Client: I have a nanobody and its target, a putative pterin-4-alpha-carbinolamine dehydratase from Neptunomonas.
Target sequence: MSLEQKTCEACRADAPRVEGDALLHYLEQVSQWTLIDESTEAKISRVYTFADFATAWSFVDKVAALAEAEDHHPKLILEWGKVEVCWWTHKITGLHQNDFICAAKTDRIFAQSTDTES
Starting nanobody sequence: QVKLQESGGGLVQPGESLTLSCAVSVRLDRRNLLGWYRQAPGKQREMVASILYSGRAYYLDSVKGRFTVSRDNTKNTVKLQMNSLKPEDTAIYYCNAFILEGGRNHFYWGQGTQVTVSS

Structure prediction before any mutation:
Amino acid sequence: MSLEQKTCEACRADAPRVEGDALLHYLEQVSQWTLIDESTEAKISRVYTFADFATAWSFVDKVAALAEAEDHHPKLILEWGKVEVCWWTHKITGLHQNDFICAAKTDRIFAQSTDTES
Amino acid sequence: QVKLQESGGGLVQPGESLTLSCAVSVRLDRRNLLGWYRQAPGKQREMVASILYSGRAYYLDSVKGRFTVSRDNTKNTVKLQMNSLKPEDTAIYYCNAFILEGGRNHFYWGQGTQVTVSS
Repeated sequence: MSLEQKTCEACRADAPRVEGDALLHYLEQVSQWTLIDESTEAKISRVYTFADFATAWSFVDKVAALAEAEDHHPKLILEWGKVEVCWWTHKITGLHQNDFICAAKTDRIFAQSTDTES
Repeated sequence: QVKLQESGGGLVQPGESLTLSCAVSVRLDRRNLLGWYRQAPGKQREMVASILYSGRAYYLDSVKGRFTVSRDNTKNTVKLQMNSLKPEDTAIYYCNAFILEGGRNHFYWGQGTQVTVSS
């Protein structure tokens, strides 16, 4: 089962972080996402580009809907023609399988938006 | 092209120490995940340690407390300090790097360096 076909699960505060070999394995599956290692936590991030603010806004709306459906929420930065999406799990101050599931689904949303019409 | 070159392997007695070093041919930054794998004859390759830019590290359970991974982001090197070596640590040790190029992440390997712990 590919990441985008999975559903996010509730994360306990004592859940182990995705680290080591598992981290590499997941990053290969979401290869356009950038690992961001900050002193207090690790995140994954991708910047998507669009023709204008309205199309970027429409994308944000779809990612927000995904976040509500999965009960897992990202940081979203909306600018003219750009959206940065950051996934991480606050409870464990790092990365959980859910972050990679949601990253893969975010990529799917973007791919569908570029396949429709200009 | 990204190149990784290991050094520091050799033959040692149980309880002794070795330091492995790996030179990476490109500038290291916050997006790179670096580490060490090992492979003993007839066994599958296993991750020994990995390290993030911040210094946050992961270790295989069997080497925790004995091995320390470190990285020098200005010299583009990653090191593995191996203390209290045991015969079961005998393997070829490979440096590895996860590096973003052309908008995609790529996984690179060194050629390996032999570590032998005599009985």
What does the site look like?

Consultant: Both chains are numbered sequentially, so nanobody positions follow no antibody scheme. On the target, a helix offers Leu23, Leu24 and Leu27, with acidic Asp21 and Glu28 beside them. A loop through Ser31 and Trp33 leads into a strand running from Thr34 to Glu38, where Asp37 is charged. The nanobody's CDR3 covers the leucines and the loop, CDR2 sits at Asp37, and CDR1 reaches Thr34 and the leucines. Everything here, structures and binding outcomes alike, is computed from models of the complex, not measured.

Client: The first design is Asn105 to Val. In CDR3, Asn105 shares a backbone-to-backbone hydrogen bond with target Ser31, and its side chain hydrogen-bonds to the backbone of Ser31 and Trp33. What happens?

Consultant: The substitution is predicted to be very harmful, so the baseline stays as it is. The model no longer places the nanobody with confidence, leaving no reliable new contacts to read. A likely reason is that valine's nonpolar side chain cannot replace asparagine's hydrogen bonds.

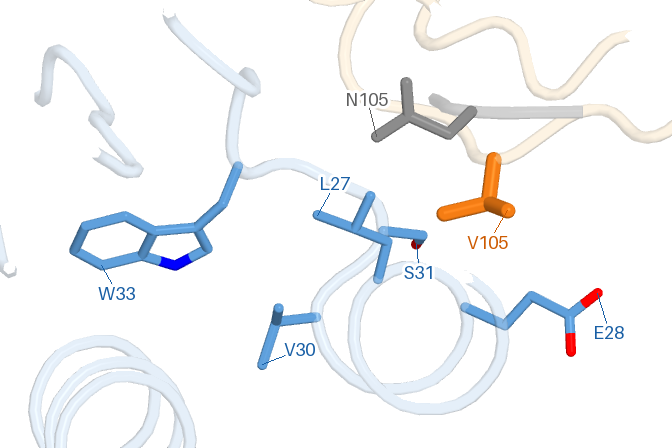
Asn105 to Val, old side chain in gray and new one in orange, near target residues Leu27, Glu28, Val30, Ser31 and Trp33 in blue. Throughout, dashed lines are the polar contacts of just the one model drawn; the discussion ignores those that don't recur across predictions.

Client: Next, Leu100 to Gln, also in CDR3. Leu100 makes only slight contact with the target's Thr34.

Consultant: Predicted affinity is higher, and Gln100 joins the baseline. The new side chain hydrogen-bonds to Thr34 and rests against it. Thr34 is polar, so a polar partner probably suits it better than leucine does.

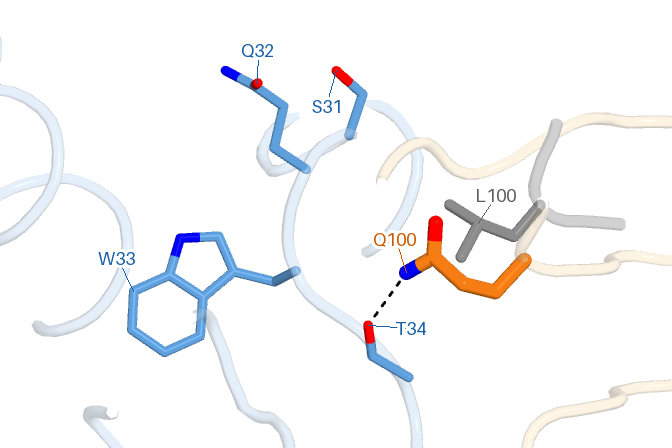
Leu100 to Gln, with target residues Ser31, Gln32, Trp33 and Thr34.

Client: Now Arg30 to Leu in CDR1. Arg30 packs against the target's Asp37, bonds to it backbone to backbone, and also reaches Asp37's backbone with its side chain.

Consultant: The design scores about level with the baseline, which keeps Arg30. Leu30 retains the backbone-to-backbone bond and turns its side chain to target Ile36, while the nanobody's Arg56 gains a hydrogen bond to the backbone of Thr93. New nonpolar contact may offset the lost arginine contacts.

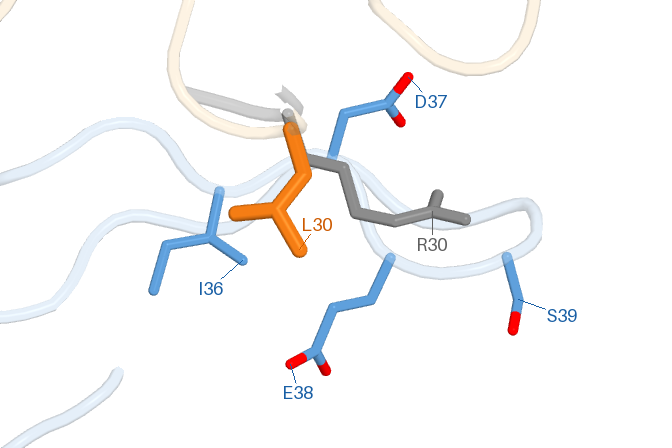
Arg30 to Leu, with target residues Ile36, Asp37, Glu38 and Ser39.

Client: What about Phe107 to His? This CDR3 phenylalanine lies against the target's Leu24.

Consultant: The calculation sees little difference, and Phe107 stays. His107 still touches Leu24 and adds a hydrogen bond to Glu28, and nanobody Gln100 gains one to the backbone of Gln32. Against that, Tyr37 loses its contacts with Asp21 and Leu24, and Arg104 its packing on Gln32. The gains and losses plausibly cancel.

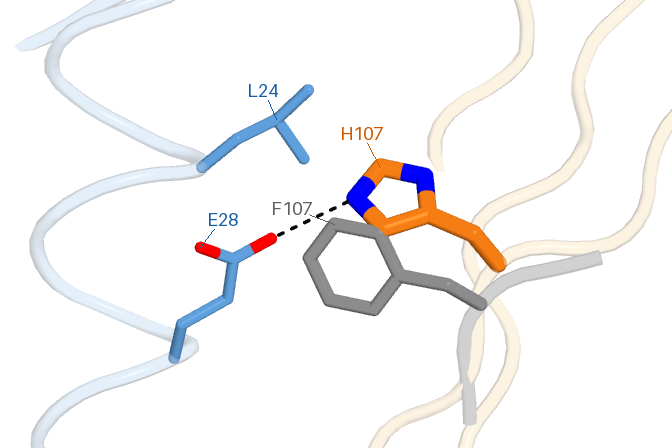
Phe107 to His, with target residues Leu24 and Glu28.

Client: Then Tyr53 to Ile in CDR2. Tyr53 packs on Asp37 of the target and hydrogen-bonds to it through its own backbone.

Consultant: The modelled interaction gets weaker, so Tyr53 is retained. Ile53 scarcely meets Asp37, and the backbone bond is gone. Nanobody Arg30 gains a salt bridge with Glu38 but gives up its backbone-to-backbone bond with Asp37. A nonpolar side chain is probably a poor neighbor for a charged aspartate.

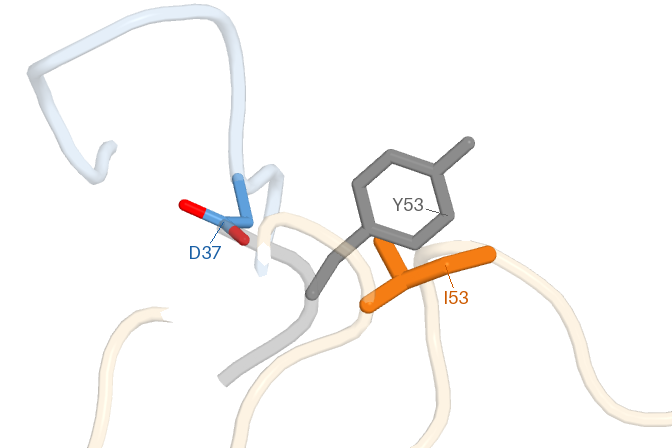
Tyr53 to Ile, with target residue Asp37.

Client: Does Gln100 to Asn change anything? Gln100 now hydrogen-bonds to Thr34 and packs on it.

Consultant: Hardly: the substitution is predicted to be harmless, with no gain to carry forward. Asn100 makes the same two contacts with Thr34. The two side chains carry the same amide group, which likely explains the tie.

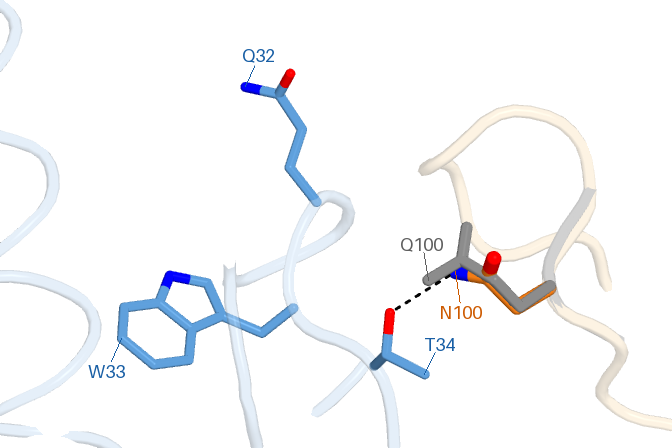
Gln100 to Asn, with target residues Gln32, Trp33 and Thr34.

Client: Leu52 to Ile, in CDR2, swaps one aliphatic side chain for another. Leu52 packs on the target's Asp37.

Consultant: It is strongly disfavored by the calculation, and Leu52 remains. Ile52 still packs on Asp37; the one listed loss is the backbone-to-backbone bond between nanobody Arg30 and Asp37. That seems too little to account for so large a drop, so the contacts leave it largely unexplained.

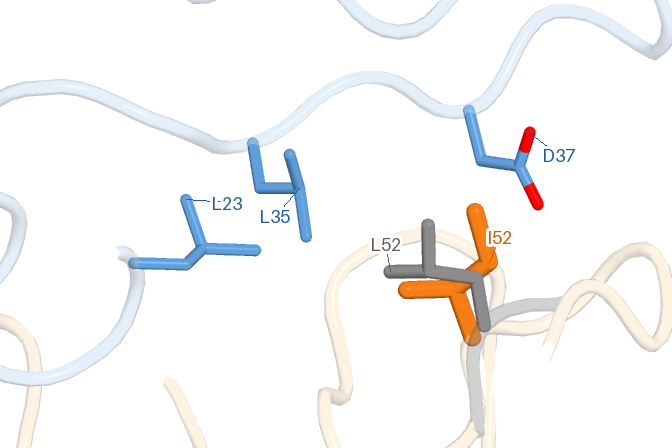
Leu52 to Ile, with target residues Leu23, Leu35 and Asp37.

Client: Back to position 105, with Asn105 to Asp. Asn105 still has its bonds to Ser31 and Trp33, and packs on Ser31.

Consultant: This design scores below the baseline, and Asn105 stays. Asp105 keeps only the packing on Ser31. Gln100 trades its bond to Thr34 for bonds to the backbone of Trp33 and Leu35, while Leu33 and Tyr37 of the nanobody lose contact with Leu23 and Leu24 respectively. Aspartate is similar in size but negatively charged, and apparently cannot stand in for the neutral amide.

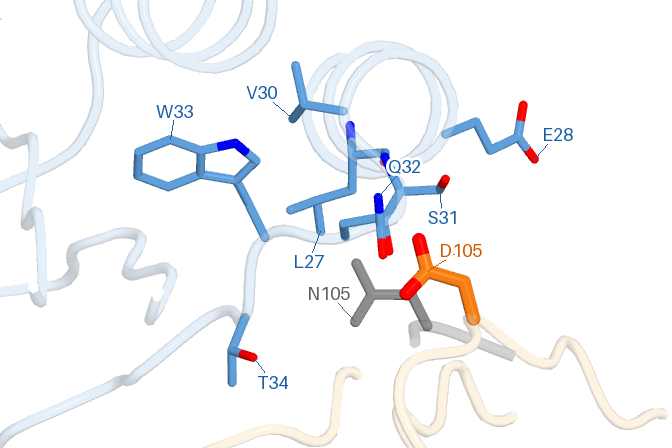
Asn105 to Asp, with target residues Leu27, Glu28, Val30, Ser31, Gln32, Trp33 and Thr34.

Client: Consider Phe98 to His in CDR3. Phe98 packs on Leu24 and Leu27 of the target.

Consultant: Predicted affinity is essentially unchanged, so Phe98 is kept. His98 touches the same two leucines, and Asn105 picks up a hydrogen bond to the backbone of Leu27. That extra bond may make up for placing a more polar ring against leucines.

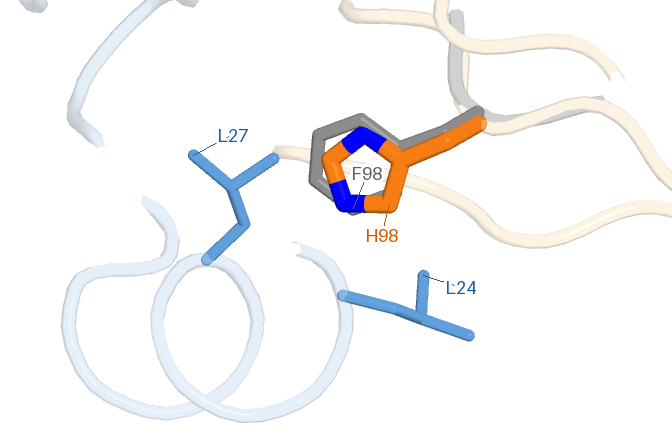
Phe98 to His, with target residues Leu24 and Leu27.

Client: Arg30 to Ile is another CDR1 design. Arg30 has the same Asp37 contacts as before.

Consultant: Again the result is about even, and Arg30 stays. Like Leu30, Ile30 packs on Ile36 and keeps the backbone-to-backbone bond with Asp37. Elsewhere, Ser54 packs on Thr40, and Arg56 bonds to the backbone of Thr40 and Thr93. The position seems tolerant, perhaps because that shared backbone bond survives.

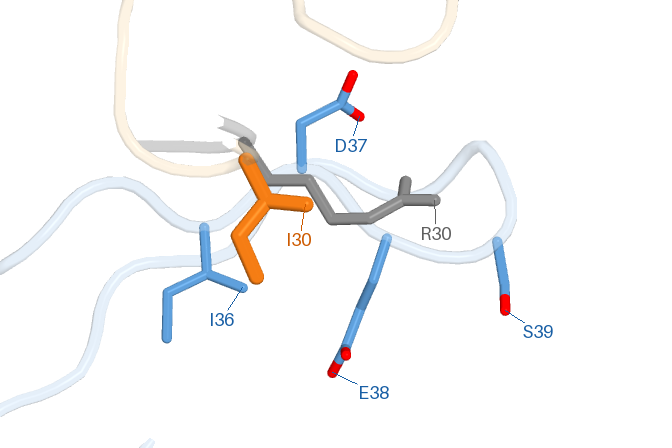
Arg30 to Ile, with target residues Ile36, Asp37, Glu38 and Ser39.

Client: Tyr53 to Lys would put a positive charge near Asp37, where Tyr53 packs and makes its backbone bond.

Consultant: Even so, the substitution is predicted to be very harmful, and the baseline does not change. No trustworthy placement emerges, so there are no new contacts to interpret. Opposite charge alone evidently does not replace tyrosine's aromatic ring here.

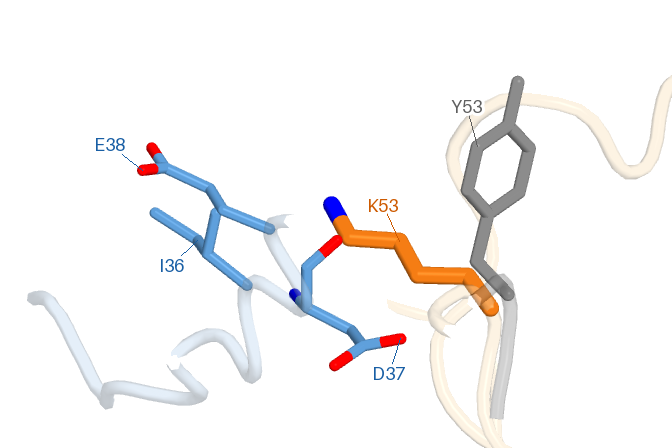
Tyr53 to Lys, with target residues Ile36, Asp37 and Glu38.

Client: And Phe98 to Ile? The phenylalanine still packs on Leu24 and Leu27.

Consultant: This one is favored by the calculation, and Ile98 enters the baseline. It touches the same leucines, Asn105 gains a bond to the backbone of Leu27, and Phe107 now reaches Leu27. Since His98 brought the same Asn105 bond without a gain, the aliphatic side chain itself probably matters against these leucines.

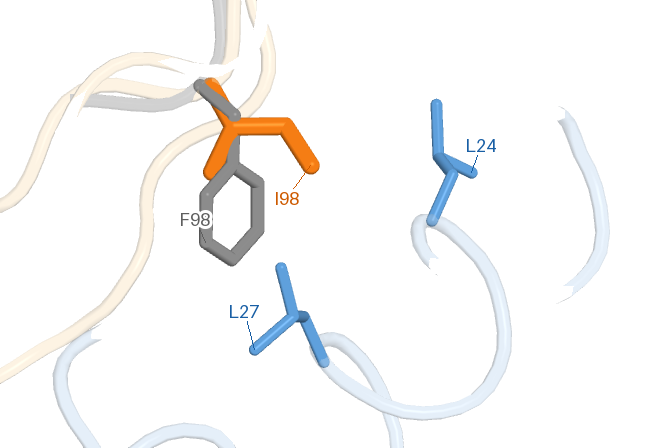
Phe98 to Ile, with target residues Leu24 and Leu27.

Client: Next comes Asn105 to Ser. Asn105's side chain now bonds to the backbone of Leu27, Ser31 and Trp33, alongside its backbone bond to Ser31 and its packing there.

Consultant: The modelled interaction weakens, and Asn105 is kept. Ser105 holds the backbone bond, the packing on Ser31 and the link to Trp33's backbone, but loses the side-chain bonds to Leu27 and Ser31. Serine is polar but shorter, which may limit its reach.

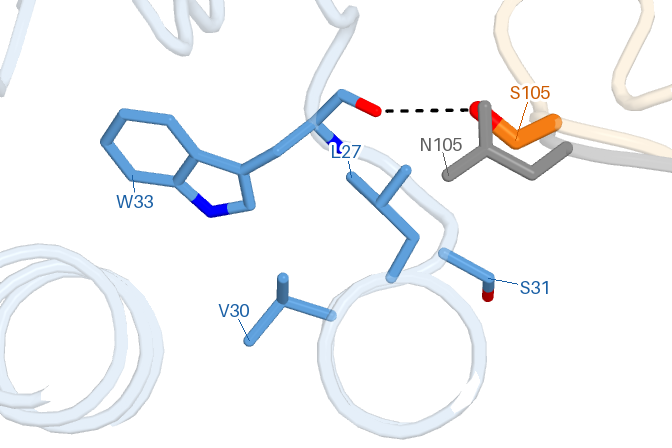
Asn105 to Ser, with target residues Leu27, Val30, Ser31 and Trp33.

Client: Phe107 to Leu is the following design. Phe107 now packs on Leu24, Leu27 and Glu28.

Consultant: It scores above the baseline, so Leu107 is carried forward. Yet the listed contacts shrink: Leu107 packs only on Leu24, and Ile98 no longer touches Leu27. The contacts therefore don't explain the gain, though an aliphatic side chain is at least a natural match for Leu24.

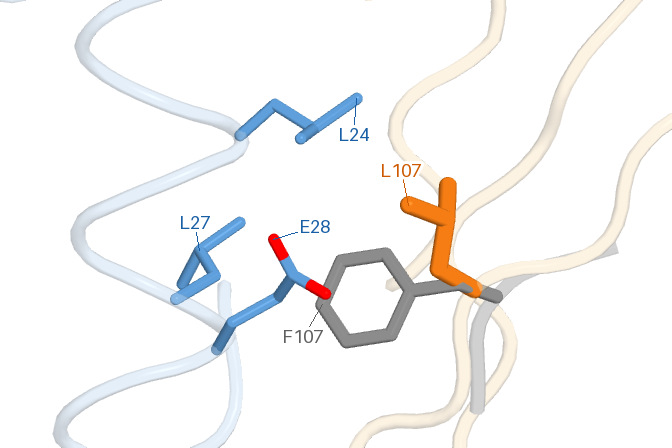
Phe107 to Leu, with target residues Leu24, Leu27 and Glu28.

Client: How does Asn105 to Leu fare, given the same network around Leu27, Ser31 and Trp33?

Consultant: Predicted affinity is lower, and Asn105 remains. Leu105 packs on Leu27 and Ser31 and keeps the backbone bond to Ser31, but every side-chain hydrogen bond disappears. Added nonpolar contact does not seem to compensate.

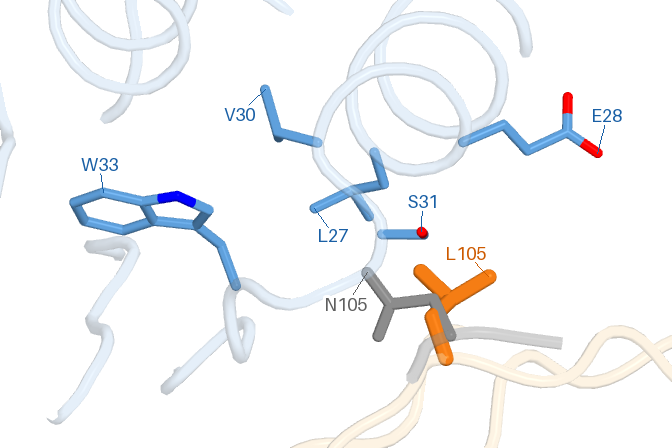
Asn105 to Leu, with target residues Leu27, Glu28, Val30, Ser31 and Trp33.

Client: Tyr58 to Phe removes a hydroxyl in CDR2. Tyr58 packs on the target's Glu19 and Gly20.

Consultant: The substitution is predicted to be neutral, and Tyr58 stays. Phe58 packs on the same two residues. The hydroxyl makes no listed hydrogen bond to the target, so losing it plausibly costs little.

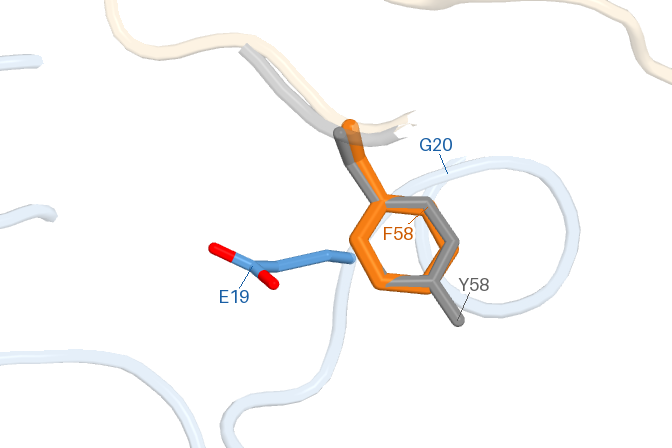
Tyr58 to Phe, with target residues Glu19 and Gly20.

Client: Arg31 to Met, in CDR1, takes away a positive charge. Arg31 packs on the target's Thr34.

Consultant: No real change is predicted, and Arg31 is retained. Met31 packs on Thr34 too. Arginine's charge has no listed partner on the target, which fits the tie.

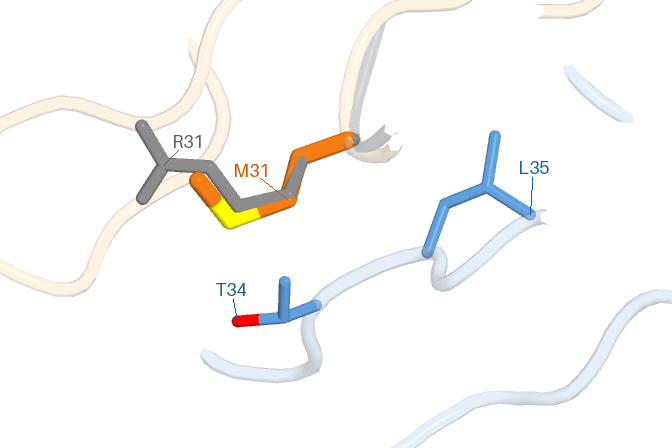
Arg31 to Met, with target residues Thr34 and Leu35.

Client: Then Ile98 to Pro. Ile98 now packs on Leu24 alone.

Consultant: The calculation disfavors it, so Ile98 stays. Pro98 still packs on Leu24, but Gln100 loses its packing on Thr34. Proline is nonpolar but rigid, and may disturb the neighboring loop.

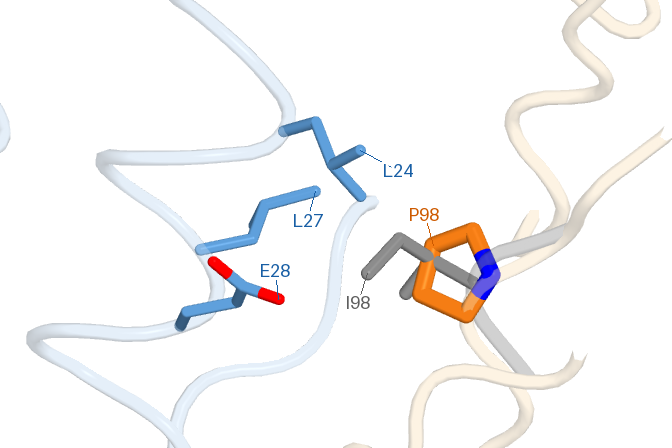
Ile98 to Pro, with target residues Leu24, Leu27 and Glu28.

Client: Which design stands at the end?

Consultant: The one carrying Leu100 to Gln, Phe98 to Ile and Phe107 to Leu, with predicted affinity far higher than the start's.
Final nanobody sequence: QVKLQESGGGLVQPGESLTLSCAVSVRLDRRNLLGWYRQAPGKQREMVASILYSGRAYYLDSVKGRFTVSRDNTKNTVKLQMNSLKPEDTAIYYCNAIIQEGGRNHLYWGQGTQVTVSS

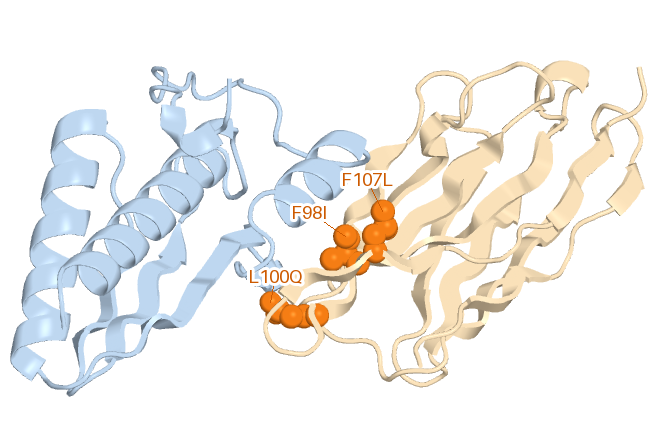
The whole final complex, target in pale blue and nanobody in pale orange, with the side chains that differ from the start as orange spheres.

Client: So what does this target want from a binder?

Consultant: The predictions favor three things.

First, aliphatic side chains in CDR3 against the helix leucines. Isoleucine is the best of those tried at 98, ahead of phenylalanine, histidine and proline; leucine is the best at 107, though its contacts don't show why.

Second, neutral amides facing the loop and the start of the strand. Asparagine at 105 beats valine, aspartate, serine and leucine, so avoid giving up its hydrogen bonds to the backbone of Leu27, Ser31 and Trp33. At 100, glutamine or asparagine suits Thr34 better than leucine.

Third, an intact CDR2 at Asp37. Keep tyrosine at 53, since neither isoleucine nor lysine replaces it, and leucine at 52, where even isoleucine is costly for reasons that remain unclear.

Positions 30, 31 and 58 tolerate the changes tried, so they offer freedom but no predicted gain so far. One loose end is Arg56: it starts in a salt bridge with Asp37 but finishes near the target's Arg17, a like charge. No design tests that position, so its effect is unknown, as is whether any of these designs really binds.